The chemical problem at this site on a putative dithiol-disulfide isomerase involved in polyketide biosynthesis, from Pseudomonadaceae, was to cover aromatic and aliphatic side chains on its helices while satisfying the polar groups of neighbouring loops. All structures and binding outcomes here were computed, not measured.

Target sequence: MKKITVEVWSDFVCPWCWIAKKRLEKAIDALGHEVEIIPRAYRLANGLNPIPFSQALVQKTGSKAQAEVFMKAVQVNASLEGLDYQFDGMRFGDTTAAHQYVKTISDPPLQARFIERLYLAGTTEGKDIFNEQILRDLAREVGVPDLHGLDSAEAAIRSDEAAVNRFGTGIPLFVINGNRHIAGAQDSAVFTKALRAAVEELLSDDDALSATSCSISGCTA

Starting 63-residue minibinder: SEEEELKFKTLSKISQAAMMDRPTKEEIEELIEILEYALERVKDEEFRKMLKEIIEKLKRKLQ

In the starting model, the binder's first helix lay across target W16 and F70, the following loop reached target Y42 and G168, and the third helix approached target T61 and Q66. Each mutant was made from the best design so far and compared with it.

The first mutant, L11R with I54L, was a far poorer predicted binder. Binder L11, in the first helix, had rested against target V69, F70 and A73, while I54, in the third, grazed target Q66 and F70. The mutant could not be placed reliably on the target. A charge on that nonpolar patch was a plausible cause, though neither substitution was tested alone.

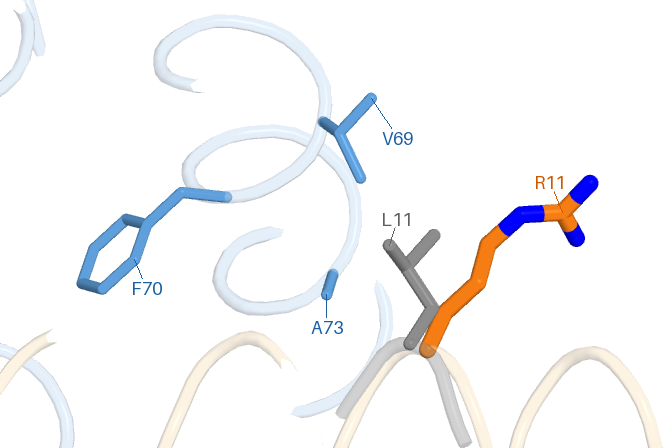
L11R beside target V69, F70 and A73, with the old side chain in gray, the new one in orange and target residues in blue. Each close-up shows one of several predicted models, with close polar atoms joined by dashes; the text goes by what most predictions agree on, which may be fewer bonds.

With M19F and E53K, predicted binding was weaker. Binder M19, late in the first helix, had nestled among target P15, W16, F53, L57, F70 and V74. Phenylalanine exchanged target W16, F70 and V74 for K60 and F92, suggesting that a rigid ring fitted differently from a flexible chain. In the third helix, E53K also removed a marginal contact with target Q66.

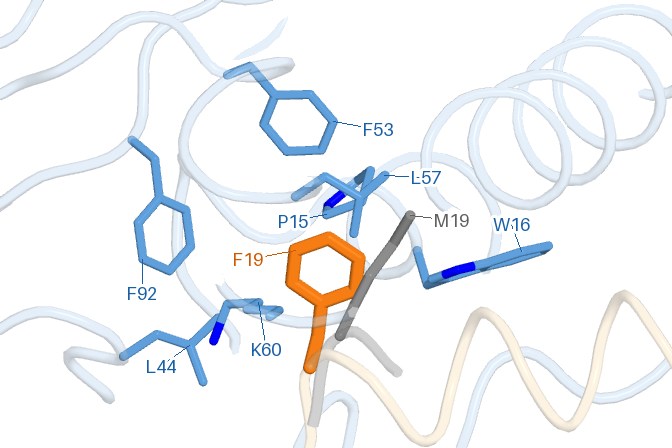
M19F among target P15, W16, F53, L57, K60 and F92.

I54H alone was predicted to be strongly deleterious. Histidine gave up isoleucine's light contact with target Q66 and F70, while binder L11 lost target F70 and A73, and binder M19 lost target W16. A nonpolar residue at position 54 may therefore have helped seat the first helix.

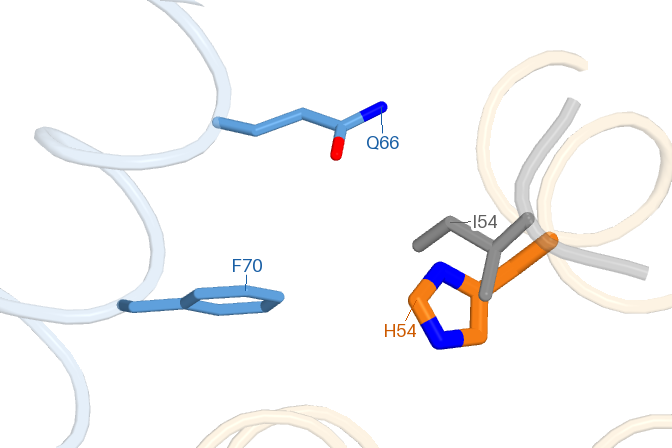
I54H near target Q66 and F70.

Pairing E27L with I54M weakened the modelled interaction. Binder E27, in the second helix, had hydrogen-bonded to target T169, which a leucine side chain could not do. Methionine did settle against target Q66 and F70, but binder L11 again lost contacts and binder K13 lost its bond to target Q186. The cost could not be assigned to either substitution.

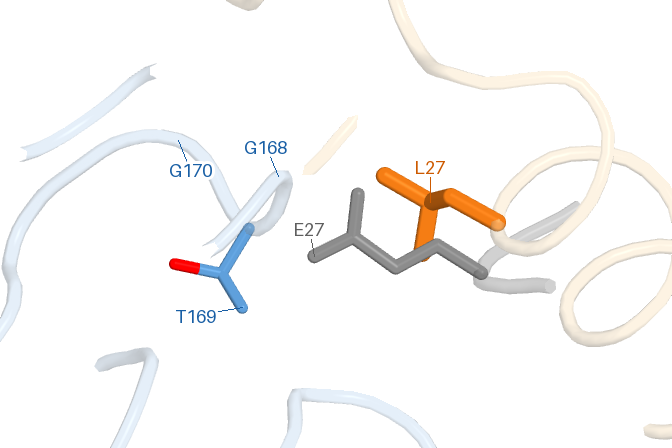
E27L beside target G168, T169 and G170.

L11I with I14L gave a better predicted binder, and both substitutions were carried forward. On the first helix, L14 kept the contact with target F70, while I11 touched only target V69. Both positions stayed aliphatic, in keeping with that surface, but the contacts did not explain the gain: binder M19 even lost target W16 and F70.

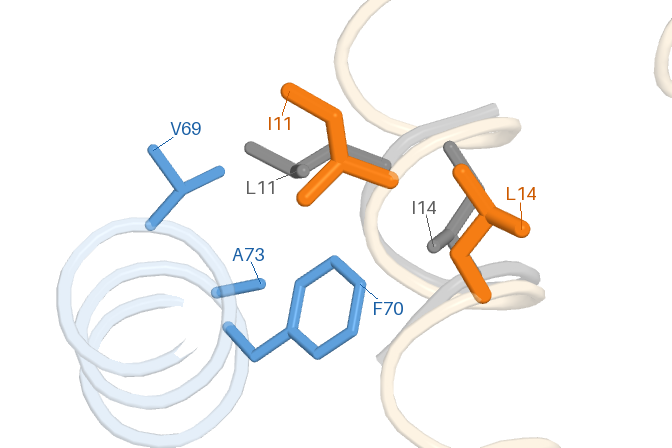
L11I and I14L with target V69, F70 and A73.

The predicted effect of A18L was strongly negative. Both alanine and leucine at this first-helix position touched target F70, but in the mutant binder S15 lost its hydrogen bond to that residue's backbone, and binder M19 lost target F53. The extra bulk probably disturbed a close fit.

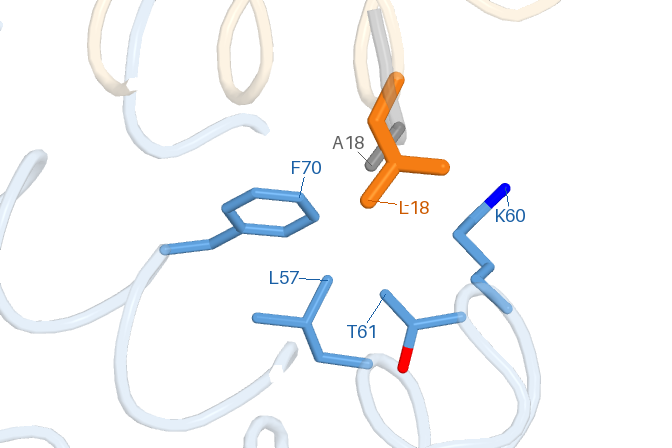
A18L among target L57, K60, T61 and F70.

I11Y made predicted binding much weaker. Tyrosine met target V69 as isoleucine had, yet the distant hydrogen bond from binder D21 to target Y42 disappeared. The local contacts offered no explanation, although a large ring might have nudged the helix out of position.

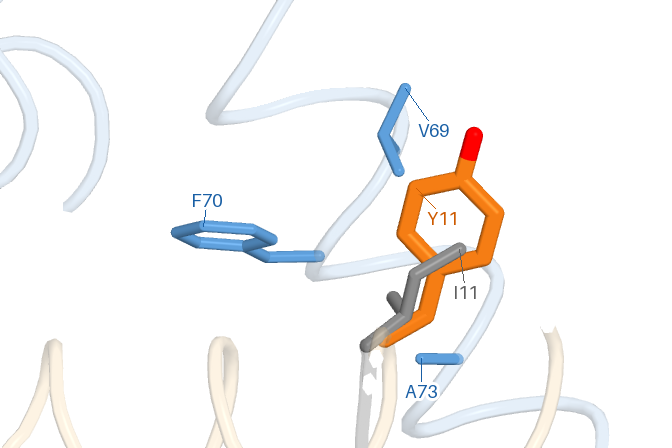
I11Y beside target V69, F70 and A73.

L35S, in the second helix, was predicted to be beneficial and joined the best design so far. Neither residue made a lasting contact with the target. However, binder I11 gained target F70, and binder M19 recovered target W16 and F70, so the effect was presumably indirect, perhaps through the way the binder's helices sat together.

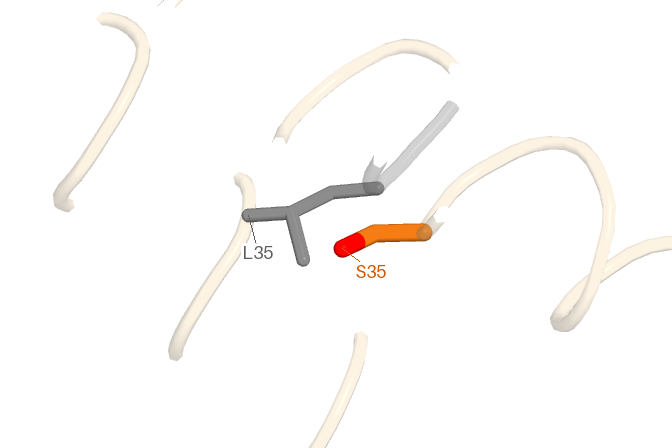
L35S, with no target residue close enough to be drawn.

A mutant combining Q16E, M19R, R22P and I54V was a much poorer predicted binder. Binder Q16 had lain against target W16 and bonded to the backbone of target A185, loop residue R22 had bonded to target N165, and I54 had touched target F70. No dependable binding geometry emerged. Putting a charge into the nonpolar surroundings of binder M19 was one likely cost among several.

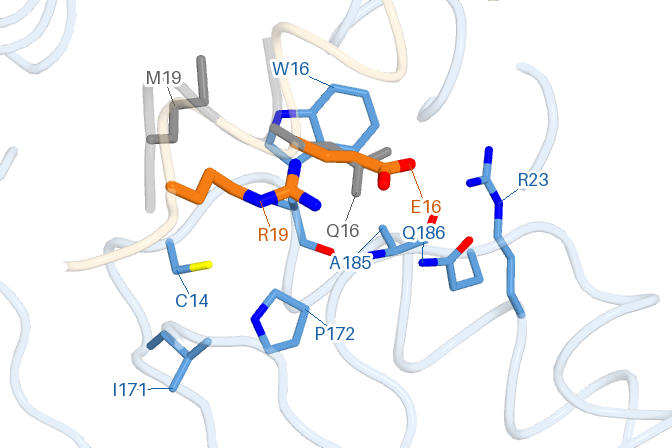
M19R and Q16E laid onto the earlier design's pose, near target C14, W16, I171, A185 and Q186.

S12M with M50I made the modelled interaction far weaker. In the first helix, position 12 traded a hydrogen bond to target N77 for contact with target W16 and A185. In the third, I50 kept target Q66 and V69 and added A65. The binder shifted, and its S15 lost both packing against target W16 and the bond to the target F70 backbone. The new nonpolar contacts apparently did not compensate.

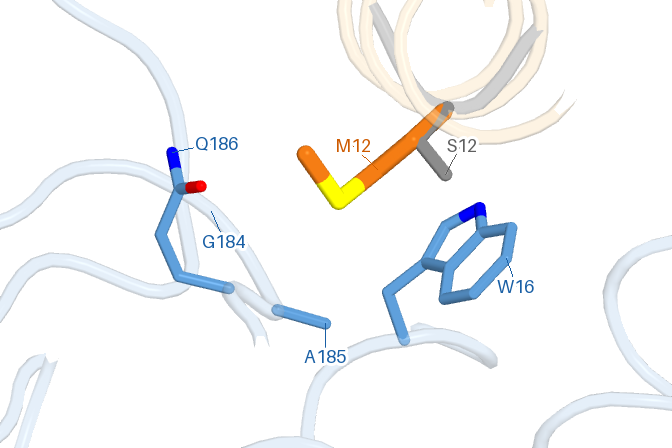
S12M near target W16, G184, A185 and Q186, with the old binder laid onto the new pose.

Together, the first-helix substitutions F8W, K13L, S15M and M19R had a large negative predicted effect. Binder F8 had covered target V76 and N77, and S15 had hydrogen-bonded to target W16 and F70, whereas K13 had no consistent partner. The mutant's placement was too uncertain to describe new contacts. This was also true of the earlier M19R mutant, but replacing the small, polar S15 could have mattered as much.

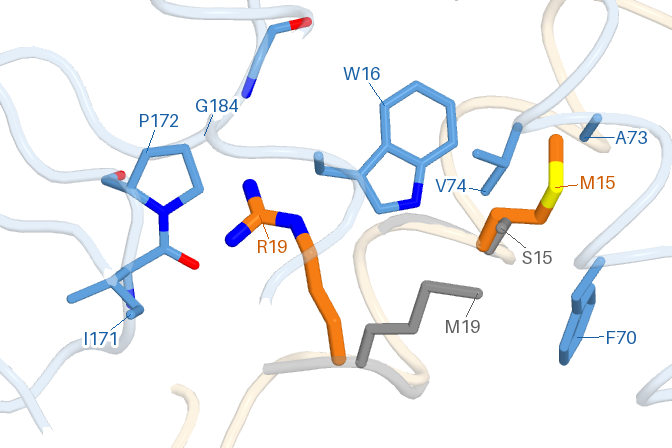
M19R and S15M laid onto the earlier design's pose, near target W16, F70, V74 and I171.

Predicted binding was stronger with S12T, P23N, T24S and I34M, all of which were kept. Threonine preserved the hydrogen bond to target N77 and added contact with target W16, plausibly through its extra methyl group. In the binder's loop, N23 brushed target G168, and position 24 exchanged packing against target T169 for a backbone-to-backbone bond with G168. Binder position 34 remained off the interface. Elsewhere, binder M20 paired its backbone with that of target I171, and binder K13 bonded to target Q186. No single substitution could be credited.

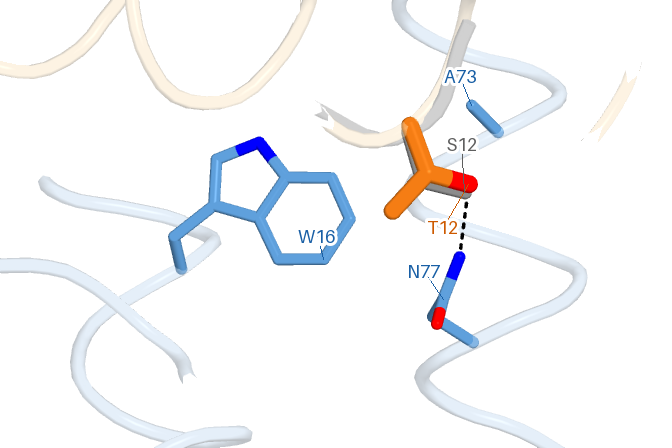
S12T beside target W16, A73 and N77.

L14G was predicted to be highly deleterious. It removed a side chain that had leaned on target F70, and no reliable complex was obtained. Both the lost nonpolar contact and glycine's tendency to loosen a helix could have contributed.

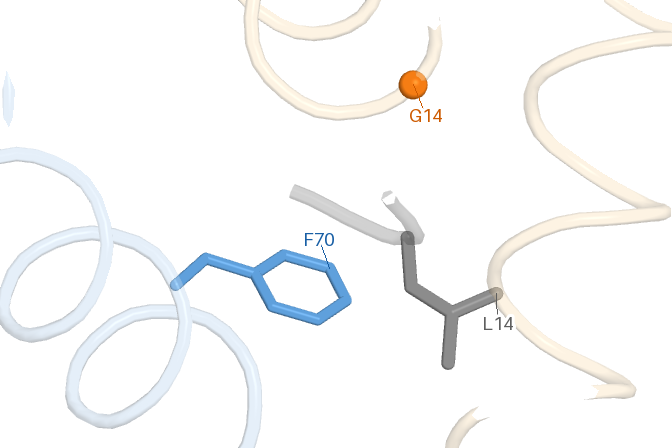
L14G laid onto the earlier design's pose, beside target F70.

I11A was predicted to be roughly neutral, and isoleucine was retained. Alanine only skimmed target V69, F70 and A73, where isoleucine had pressed against V69 and F70, while binder E53 gained a hydrogen bond to target Q66. Position 11 seemed to tolerate shrinking much better than enlargement.

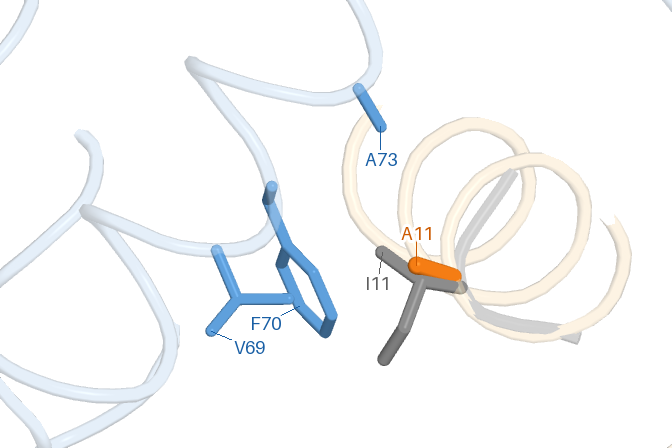
I11A beside target V69, F70 and A73.

Combining K13L, L14F, M19Y and R22S left predicted binding far weaker. Binder L13 lost the bond to target Q186, while F14 still touched target F70. Tyrosine at position 19, much like phenylalanine, exchanged target F70 and V74 for K60 and F92. Binder S22 kept the backbone bond to target G170 but lost target N165 and G168, and the bond between binder M20 and target I171 vanished. Any of these changes could have contributed.

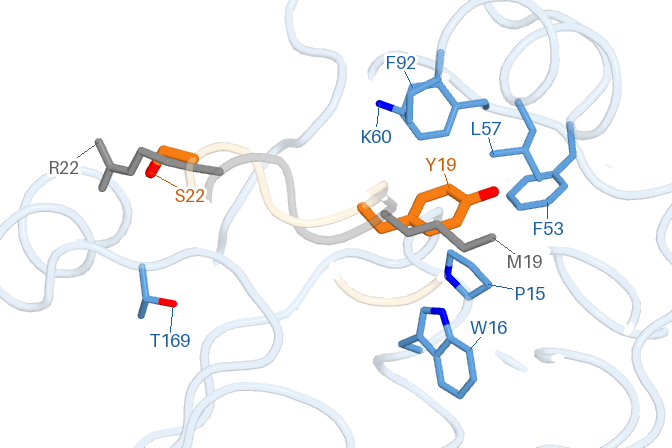
M19Y and R22S with target P15, W16, F53, L57, K60, F92 and T169.

The best design overall carried L11I, S12T, I14L, P23N, T24S, I34M and L35S. It was a far better predicted binder than the start, and its interface was modelled with confidence.

Final sequence: SEEEELKFKTITKLSQAAMMDRNSKEEIEELIEMSEYALERVKDEEFRKMLKEIIEKLKRKLQ

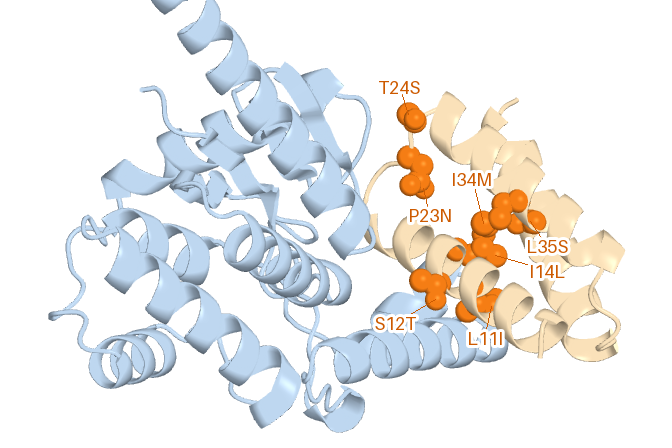
The whole final complex, with the target in pale blue, the binder in pale orange and side chains that differ from the start as orange spheres.

The predictions favored a first helix fitted closely around target W16 and F70, with an aliphatic side chain at binder position 14, a small one at 18 and a small or medium nonpolar one at 11. They also favored flexible, nonpolar methionine at 19 and small hydroxyl-bearing residues at 12 and 15, although those positions were only changed in combinations. Around this core, the best model placed nonpolar binder I54 against target F70, used binder D21, R22 and E27 to hydrogen-bond with target Y42, N165 and T169 respectively, and paired backbones along the target loop from G168 to I171. The binder substitutions most clearly disfavored were tyrosine at 11, glycine at 14, leucine at 18 and histidine at 54. With less certainty, the predictions also argued against arginine at 11 or 19 and aromatic rings at 19.